# Side-chain replacements in a nanobody directed at BlaI

The target was BlaI, a transcriptional regulator from Actinomycetota, and the sequence used may represent a single domain. The site was largely helical, with an adjoining loop, and offered both nonpolar and acidic side chains.

Target sequence: MFGDLEQAVMDVLWASPTAMSVRDVQAALANDRELAYTTVMTVMDRLAKKGQVTRELDGRAWQYRPSRTWVQMVANEIVGILSNGTPEQARAVLEAVHERVG

Starting nanobody: EVQLVESGGGLVQPGGSLRLSCAASGRTSSIFTMAWFRQAPGQEREFVAGIVVSVSYTLYADSVRGRFTNSRDNSKNTLYLQMNSLRAEDTAVYYCAANVYRGNNGMNNPSNYQYWGQGTLVTVSS

Co-folded model of the target and the binder:
Amino acid sequence: MFGDLEQAVMDVLWASPTAMSVRDVQAALANDRELAYTTVMTVMDRLAKKGQVTRELDGRAWQYRPSRTWVQMVANEIVGILSNGTPEQARAVLEAVHERVG
Amino acid sequence: EVQLVESGGGLVQPGGSLRLSCAASGRTSSIFTMAWFRQAPGQEREFVAGIVVSVSYTLYADSVRGRFTNSRDNSKNTLYLQMNSLRAEDTAVYYCAANVYRGNNGMNNPSNYQYWGQGTLVTVSS
Repeated sequence: MFGDLEQAVMDVLWASPTAMSVRDVQAALANDRELAYTTVMTVMDRLAKKGQVTRELDGRAWQYRPSRTWVQMVANEIVGILSNGTPEQARAVLEAVHERVG
Repeated sequence: EVQLVESGGGLVQPGGSLRLSCAASGRTSSIFTMAWFRQAPGQEREFVAGIVVSVSYTLYADSVRGRFTNSRDNSKNTLYLQMNSLRAEDTAVYYCAANVYRGNNGMNNPSNYQYWGQGTLVTVSS
């Protein structure tokens, strides 16, 4: 059973030591599911528009990589959650998290 | 905690084949990537092949591409390395490794792996 396609693409890109084209990601996912090139391209373009991946043109093909480390991505999501509160509440939450994590 | 046990090593002639197995036990649901590394005497540990468990994406070192096949049996939590067209330079101790963190980018970096097996010796000799 496969999860969200965006997560599958991100798992591939995080695990890869190099940037990957749409064709490379399509091939990487082929063992678990058969996906049309345009389906993979659409997902990768959406991730780029969301700022989850960056891309550079290398010859004839865009090459994609994660725009941030996993740490940076998670930190940004946490900051987003904390922005719903006051600065004082955000600091209190971070203190509580630190105490629990050590 | 994850435990890894390799098997399948042995002596084989050049051009021959061998299949390595790595049985994982413990908290296997936490594994993000698994990989094979090898180390010949006097050399640094070298990436051979890796797999992203969730999607079965496999990566191979250039030196083994086309000759080795990495695969995983999810029901048995077992990683396999089918090694064909073996050469003398493939002689090494082969280690299975597991990484539980998505934050460790790149399958080919041995520093990214927290769990290691004891290794299985493969000798390719006439």

Residues are numbered sequentially along each chain, not by an antibody scheme. All structures and effects on binding came from computation rather than experiment.

Initially, the binder's CDR1 lay against target Asp11 and Ala15, CDR2 covered a patch including target Ala8, Val12, Ala28 and Leu29, and CDR3 ran past target Trp14 and Pro17. Each trial made replacements in the parent, the best design up to that point.

## Around target Ala15 and Pro17

Trial 1 changed threonine 33 to isoleucine in CDR1 and asparagine 108 to aspartate in CDR3, and predicted affinity was higher. Ile33 packed against target Ala15, which threonine had only grazed, while Asp108 kept the contact with target Pro17. A better nonpolar fit may have contributed, but neither replacement was tested alone. Both were carried forward.

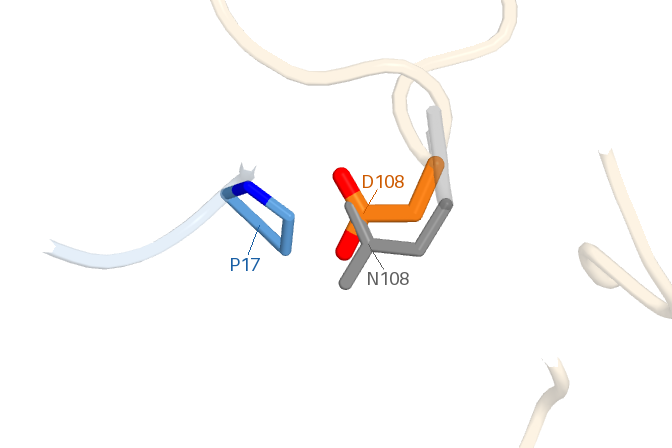
Asparagine 108 to aspartate beside target Pro17, with the old side chain gray, the new one orange and the target blue. Throughout, dashed lines are the polar contacts of just the one model drawn; the text goes by what most predictions agree on, which may be fewer bonds.

In trial 2, glycine 106 to proline in CDR3 was predicted to improve binding. Glycine's backbone hydrogen bond with target Trp14 gave way to packing against target Pro17, and binder Asn104 gained contacts with target Trp14, Arg68 and Thr69. The proline ring may have both supplied nonpolar surface and stiffened the loop. Pro106 joined the parent.

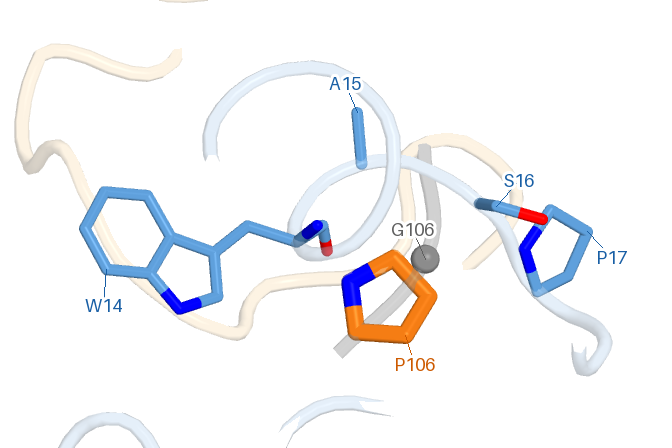
Glycine 106 to proline, with target Trp14, Ala15, Ser16 and Pro17.

## CDR2 against target Val12 and Ala28

Trial 3, tyrosine 57 to isoleucine, produced a large predicted loss. The tyrosine had rested on target Val12 and Ala28, and a shorter, branched side chain may have covered them poorly. The variant could not be placed reliably, so its contacts were unknown, and the parent was kept.

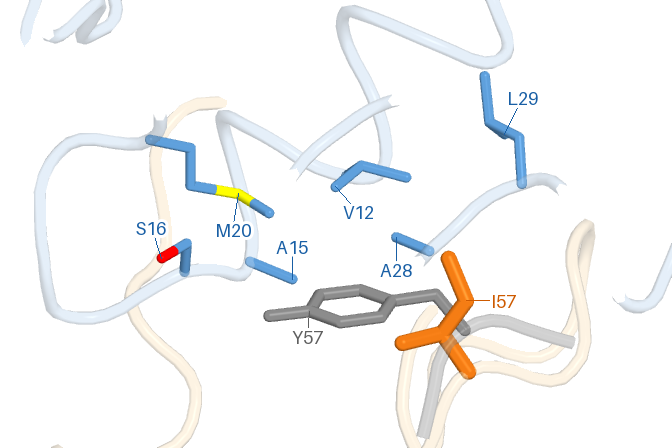
Tyrosine 57 to isoleucine, with target Val12, Met20, Ala28 and Leu29.

Trial 4 combined tyrosine 57 to methionine with arginine 102 to isoleucine in CDR3, and predicted affinity was much lower. Besides removing the ring, the pair removed the charge behind a salt bridge from binder Arg102 to target Asp11. No dependable pose emerged to separate these effects, and both replacements were discarded.

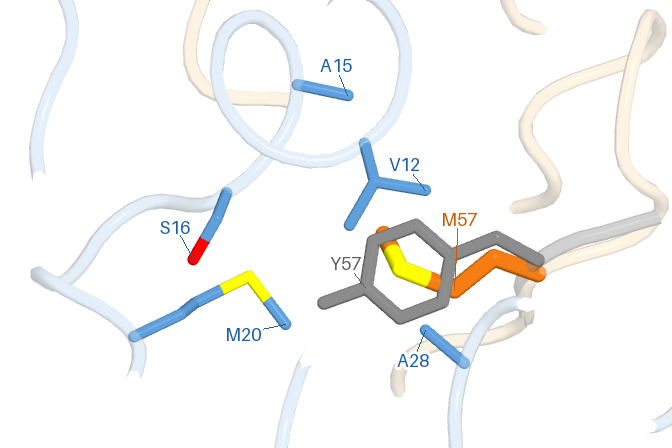
Tyrosine 57 to methionine, with target Val12, Met20 and Ala28.

Tyrosine 57 to phenylalanine, in trial 5, was predicted to be harmless. Phe57 preserved the packing against target Val12 and Ala28, suggesting that the hydroxyl was dispensable. Without a gain, however, the parent kept its tyrosine.

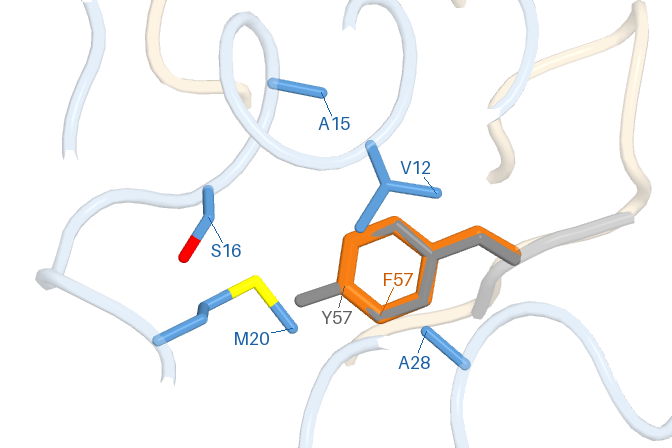
Tyrosine 57 to phenylalanine, with target Val12, Met20 and Ala28.

## CDR2 and CDR3 across the helical face

Trial 6 changed serine 56 to histidine in CDR2 and tyrosine 101 to asparagine in CDR3, with a neutral predicted effect. His56 retained the backbone hydrogen bond to target Asn31 and added a hydrogen bond to target Asp32, whereas Asn101 lost tyrosine's packing against target Trp70. These effects may have cancelled, or both may have been small. Neither replacement was kept.

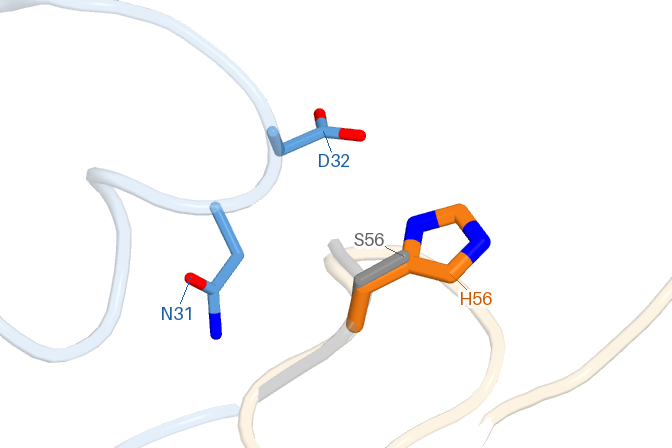
Serine 56 to histidine, with target Asn31 and Asp32.

In trial 7, glycine 103 to valine in CDR3 left predicted affinity essentially unchanged. Glycine had skimmed target Trp14, Trp70 and Met73, and valine only brushed the first of these. The added bulk apparently found no pocket to fill, and the parent stood.

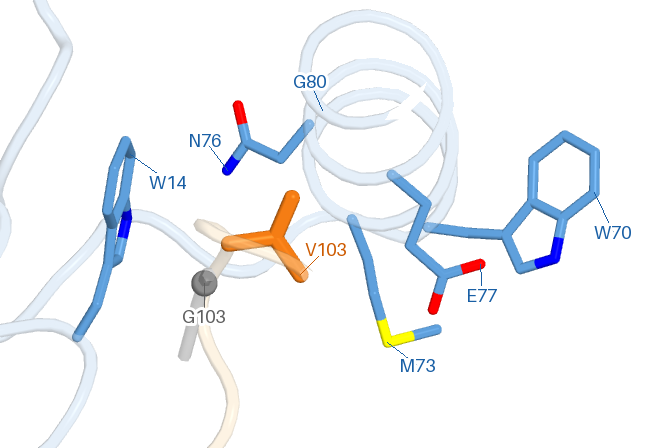
Glycine 103 to valine, with target Trp14, Trp70 and Met73.

Trial 8 paired valine 55 to threonine in CDR2 with aspartate 108 to asparagine, and was predicted to be harmless. Threonine, similar to valine in shape, stayed against target Ala8 and Leu29 and also met target Val12. Asn108 still lay on target Pro17, hinting that charge was not essential there. The pair was not adopted.

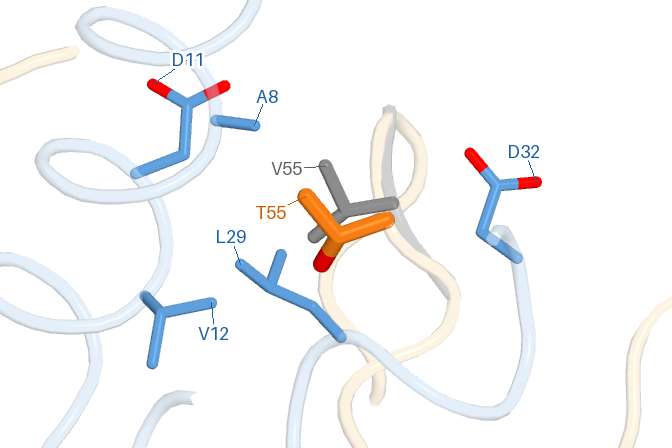
Valine 55 to threonine, with target Ala8, Val12 and Leu29.

Serine 54 to asparagine in CDR2 and proline 106 to valine, in trial 9, were together predicted to impair binding. Asn54 lacked serine's hydrogen bond to target Asp11. Val106 touched target Ser16 as well as Pro17, but binder Asn104 lost its contacts with target Trp14, Pro66 and Arg68. Either the missing bond or an altered loop could have been responsible, and the parent was retained.

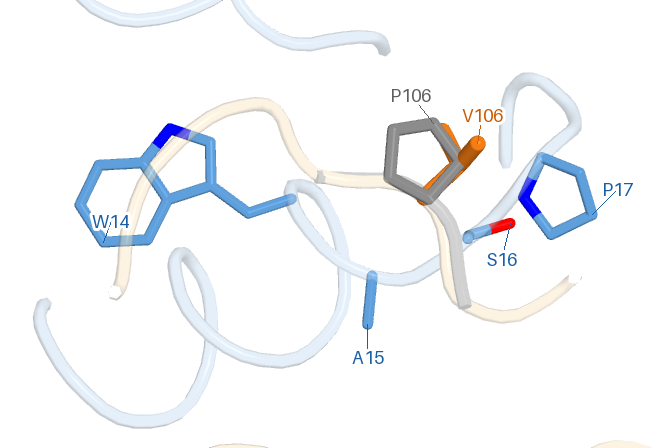
Proline 106 to valine near target Ser16 and Pro17, with the old binder overlaid on the new pose.

For trial 10, valine 55 to proline with aspartate 108 to glutamate, the predicted effect was strongly negative. Pro55 still met target Ala8 and Leu29, and Glu108 still met target Pro17. However, binder Ser54 lost its hydrogen bond to target Asp11, and binder Phe32 left target Trp14. Proline may have distorted CDR2, although the longer glutamate could not be cleared. Both were rejected.

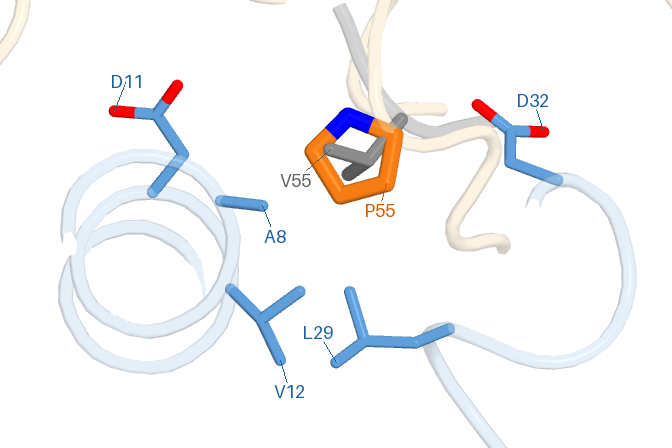
Valine 55 to proline, with target Ala8, Asp11, Leu29 and Asp32.

Trial 11 changed isoleucine 33 to leucine and proline 106 to leucine, at a large predicted loss. The differently branched Leu33 scarcely reached target Ala15. Leu106 remained on target Pro17, but binder Asn104 came away from target Trp14 and Pro66. Shape thus seemed to matter beyond hydrophobicity at one or both positions, and neither leucine was kept.

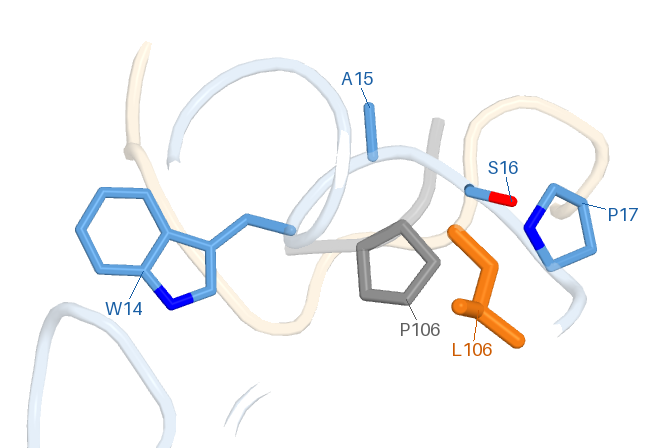
Proline 106 to leucine, with target Trp14 through Pro17.

In trial 12, tyrosine 57 to valine and arginine 102 to tyrosine were predicted to be very harmful. Val57 still reached target Val12 and Ala28, while Tyr102 traded the salt bridge with target Asp11 for hydrogen bonds to that residue and target Gln7. The missing ring at 57, the missing charge at 102, or both may have outweighed the new contacts. The parent was unchanged.

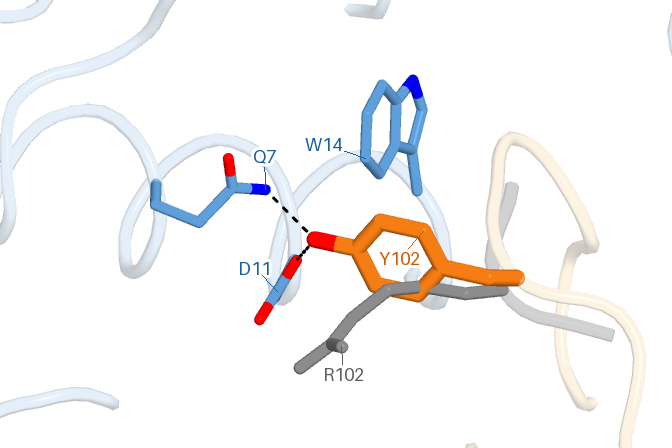
Arginine 102 to tyrosine near target Gln7, Asp11 and Trp14, with the old binder overlaid on the new pose.

Aspartate 108 to serine, in trial 13, lowered predicted affinity. Serine made only glancing contact with target Pro17, against which aspartate, asparagine and glutamate had all packed. It was probably too short, and Asp108 stayed.

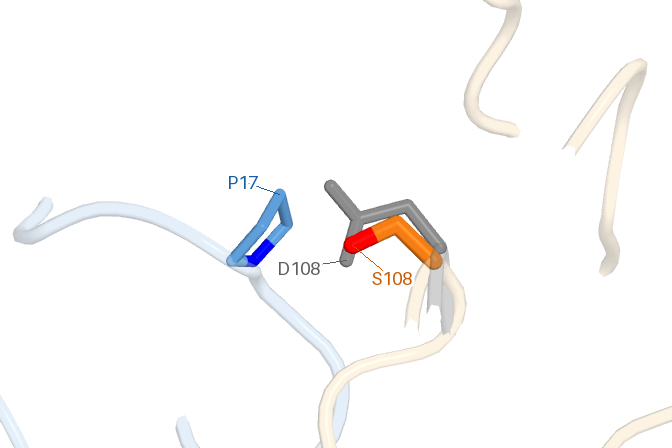
Aspartate 108 to serine, beside target Pro17.

## The CDR2 patch and the helix bearing target Glu77

Trial 14 changed threonine 58 to isoleucine in CDR2 and asparagine 105 to arginine in CDR3, giving a predicted gain. Arg105 kept the backbone hydrogen bond with target Trp14 and exchanged packing against target Trp70 for a salt bridge with target Glu77. Ile58 merely brushed target Asn31, where threonine had made no stable contact. The charge pair was the likelier cause, though it was not isolated. Both replacements entered the parent.

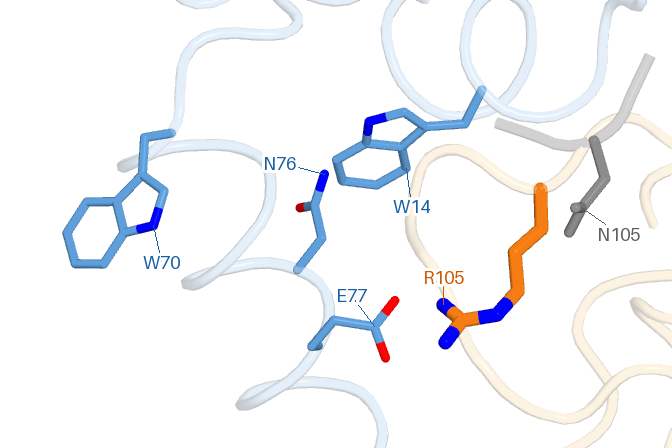
Asparagine 105 to arginine, with target Trp14, Trp70 and Glu77.

With tyrosine 57 to leucine, in trial 15, predicted affinity was much lower. Leucine still contacted target Val12 and Ala28, although binder Leu59 lost target Pro17, so contacts alone hardly explained so large an effect. Since only phenylalanine had substituted harmlessly, the position appeared to need a flat aromatic ring. Tyr57 was retained.

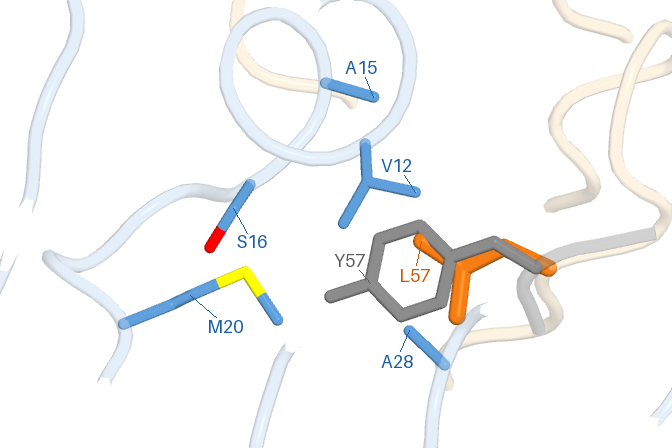
Tyrosine 57 to leucine, with target Val12, Met20 and Ala28.

Trial 16, tyrosine 101 to tryptophan with glycine 103 to proline, had a negative predicted effect. In this parent, Tyr101 lay against target Gly80 and Ser83 and hydrogen-bonded to target Asn84. Tryptophan held no lasting contact, while the previously peripheral position 103 now packed against target Trp70. The bulkier ring or the constrained backbone may have displaced this part of CDR3, and both replacements were dropped.

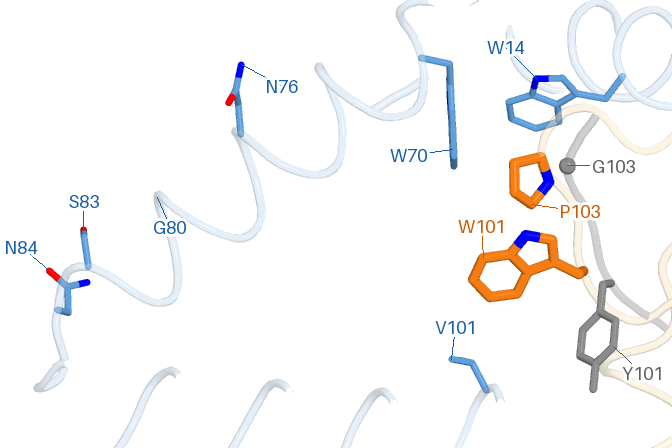
Tyrosine 101 to tryptophan and glycine 103 to proline, with target Trp70, Gly80, Ser83 and Asn84.

In trial 17, valine 100 to leucine in CDR3 made no appreciable difference to predicted binding. Valine had only grazed target Ser83 and Asn84, and leucine formed no persistent contact, consistent with a position at the rim. The parent was kept.

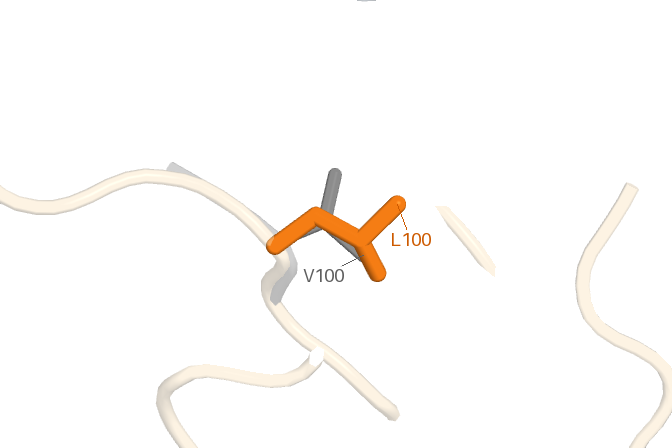
Valine 100 to leucine, with the old binder overlaid on the new pose and no target residue close enough to draw.

## The interface as a whole

The best design came from trial 14, and its predicted affinity was much higher than that of the starting nanobody. It carried Ile33, Ile58, Arg105, Pro106 and Asp108, and its interface was modelled with confidence.

Final nanobody: EVQLVESGGGLVQPGGSLRLSCAASGRTSSIFIMAWFRQAPGQEREFVAGIVVSVSYILYADSVRGRFTNSRDNSKNTLYLQMNSLRAEDTAVYYCAANVYRGNRPMDNPSNYQYWGQGTLVTVSS

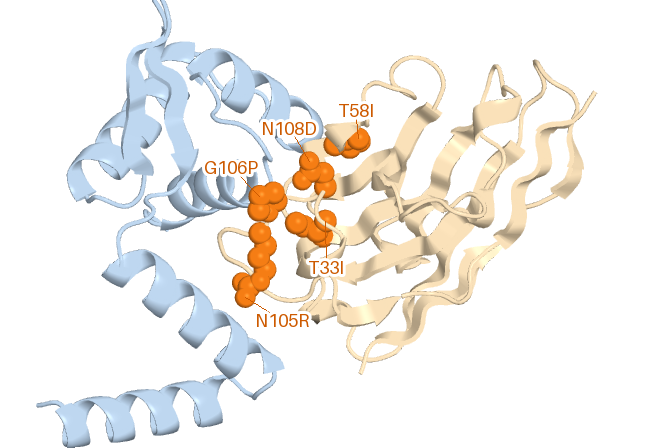
The final complex, with the target pale blue, the binder pale orange and side chains that differ from the start as orange spheres.

The predictions most clearly favored an aromatic ring, tyrosine or phenylalanine, at binder position 57, over target Val12 and Ala28. Against target Pro17, they favored proline at 106 and a side chain the size of aspartate or asparagine at 108. Less direct evidence, from paired replacements, supported arginines at 102 and 105 opposite target Asp11 and Glu77. It likewise supported binder Ser54 bonded to target Asp11, Ile33 on target Ala15, valine or threonine at 55 on target Ala8 and Leu29, and Tyr101 beside target Asn84.

The predictions disfavored aliphatic side chains at binder position 57 and serine at 108, as well as combinations that placed proline at 55 or removed Ser54, Arg102 or Pro106. Extra nonpolar bulk at 100 or 103 brought no predicted benefit.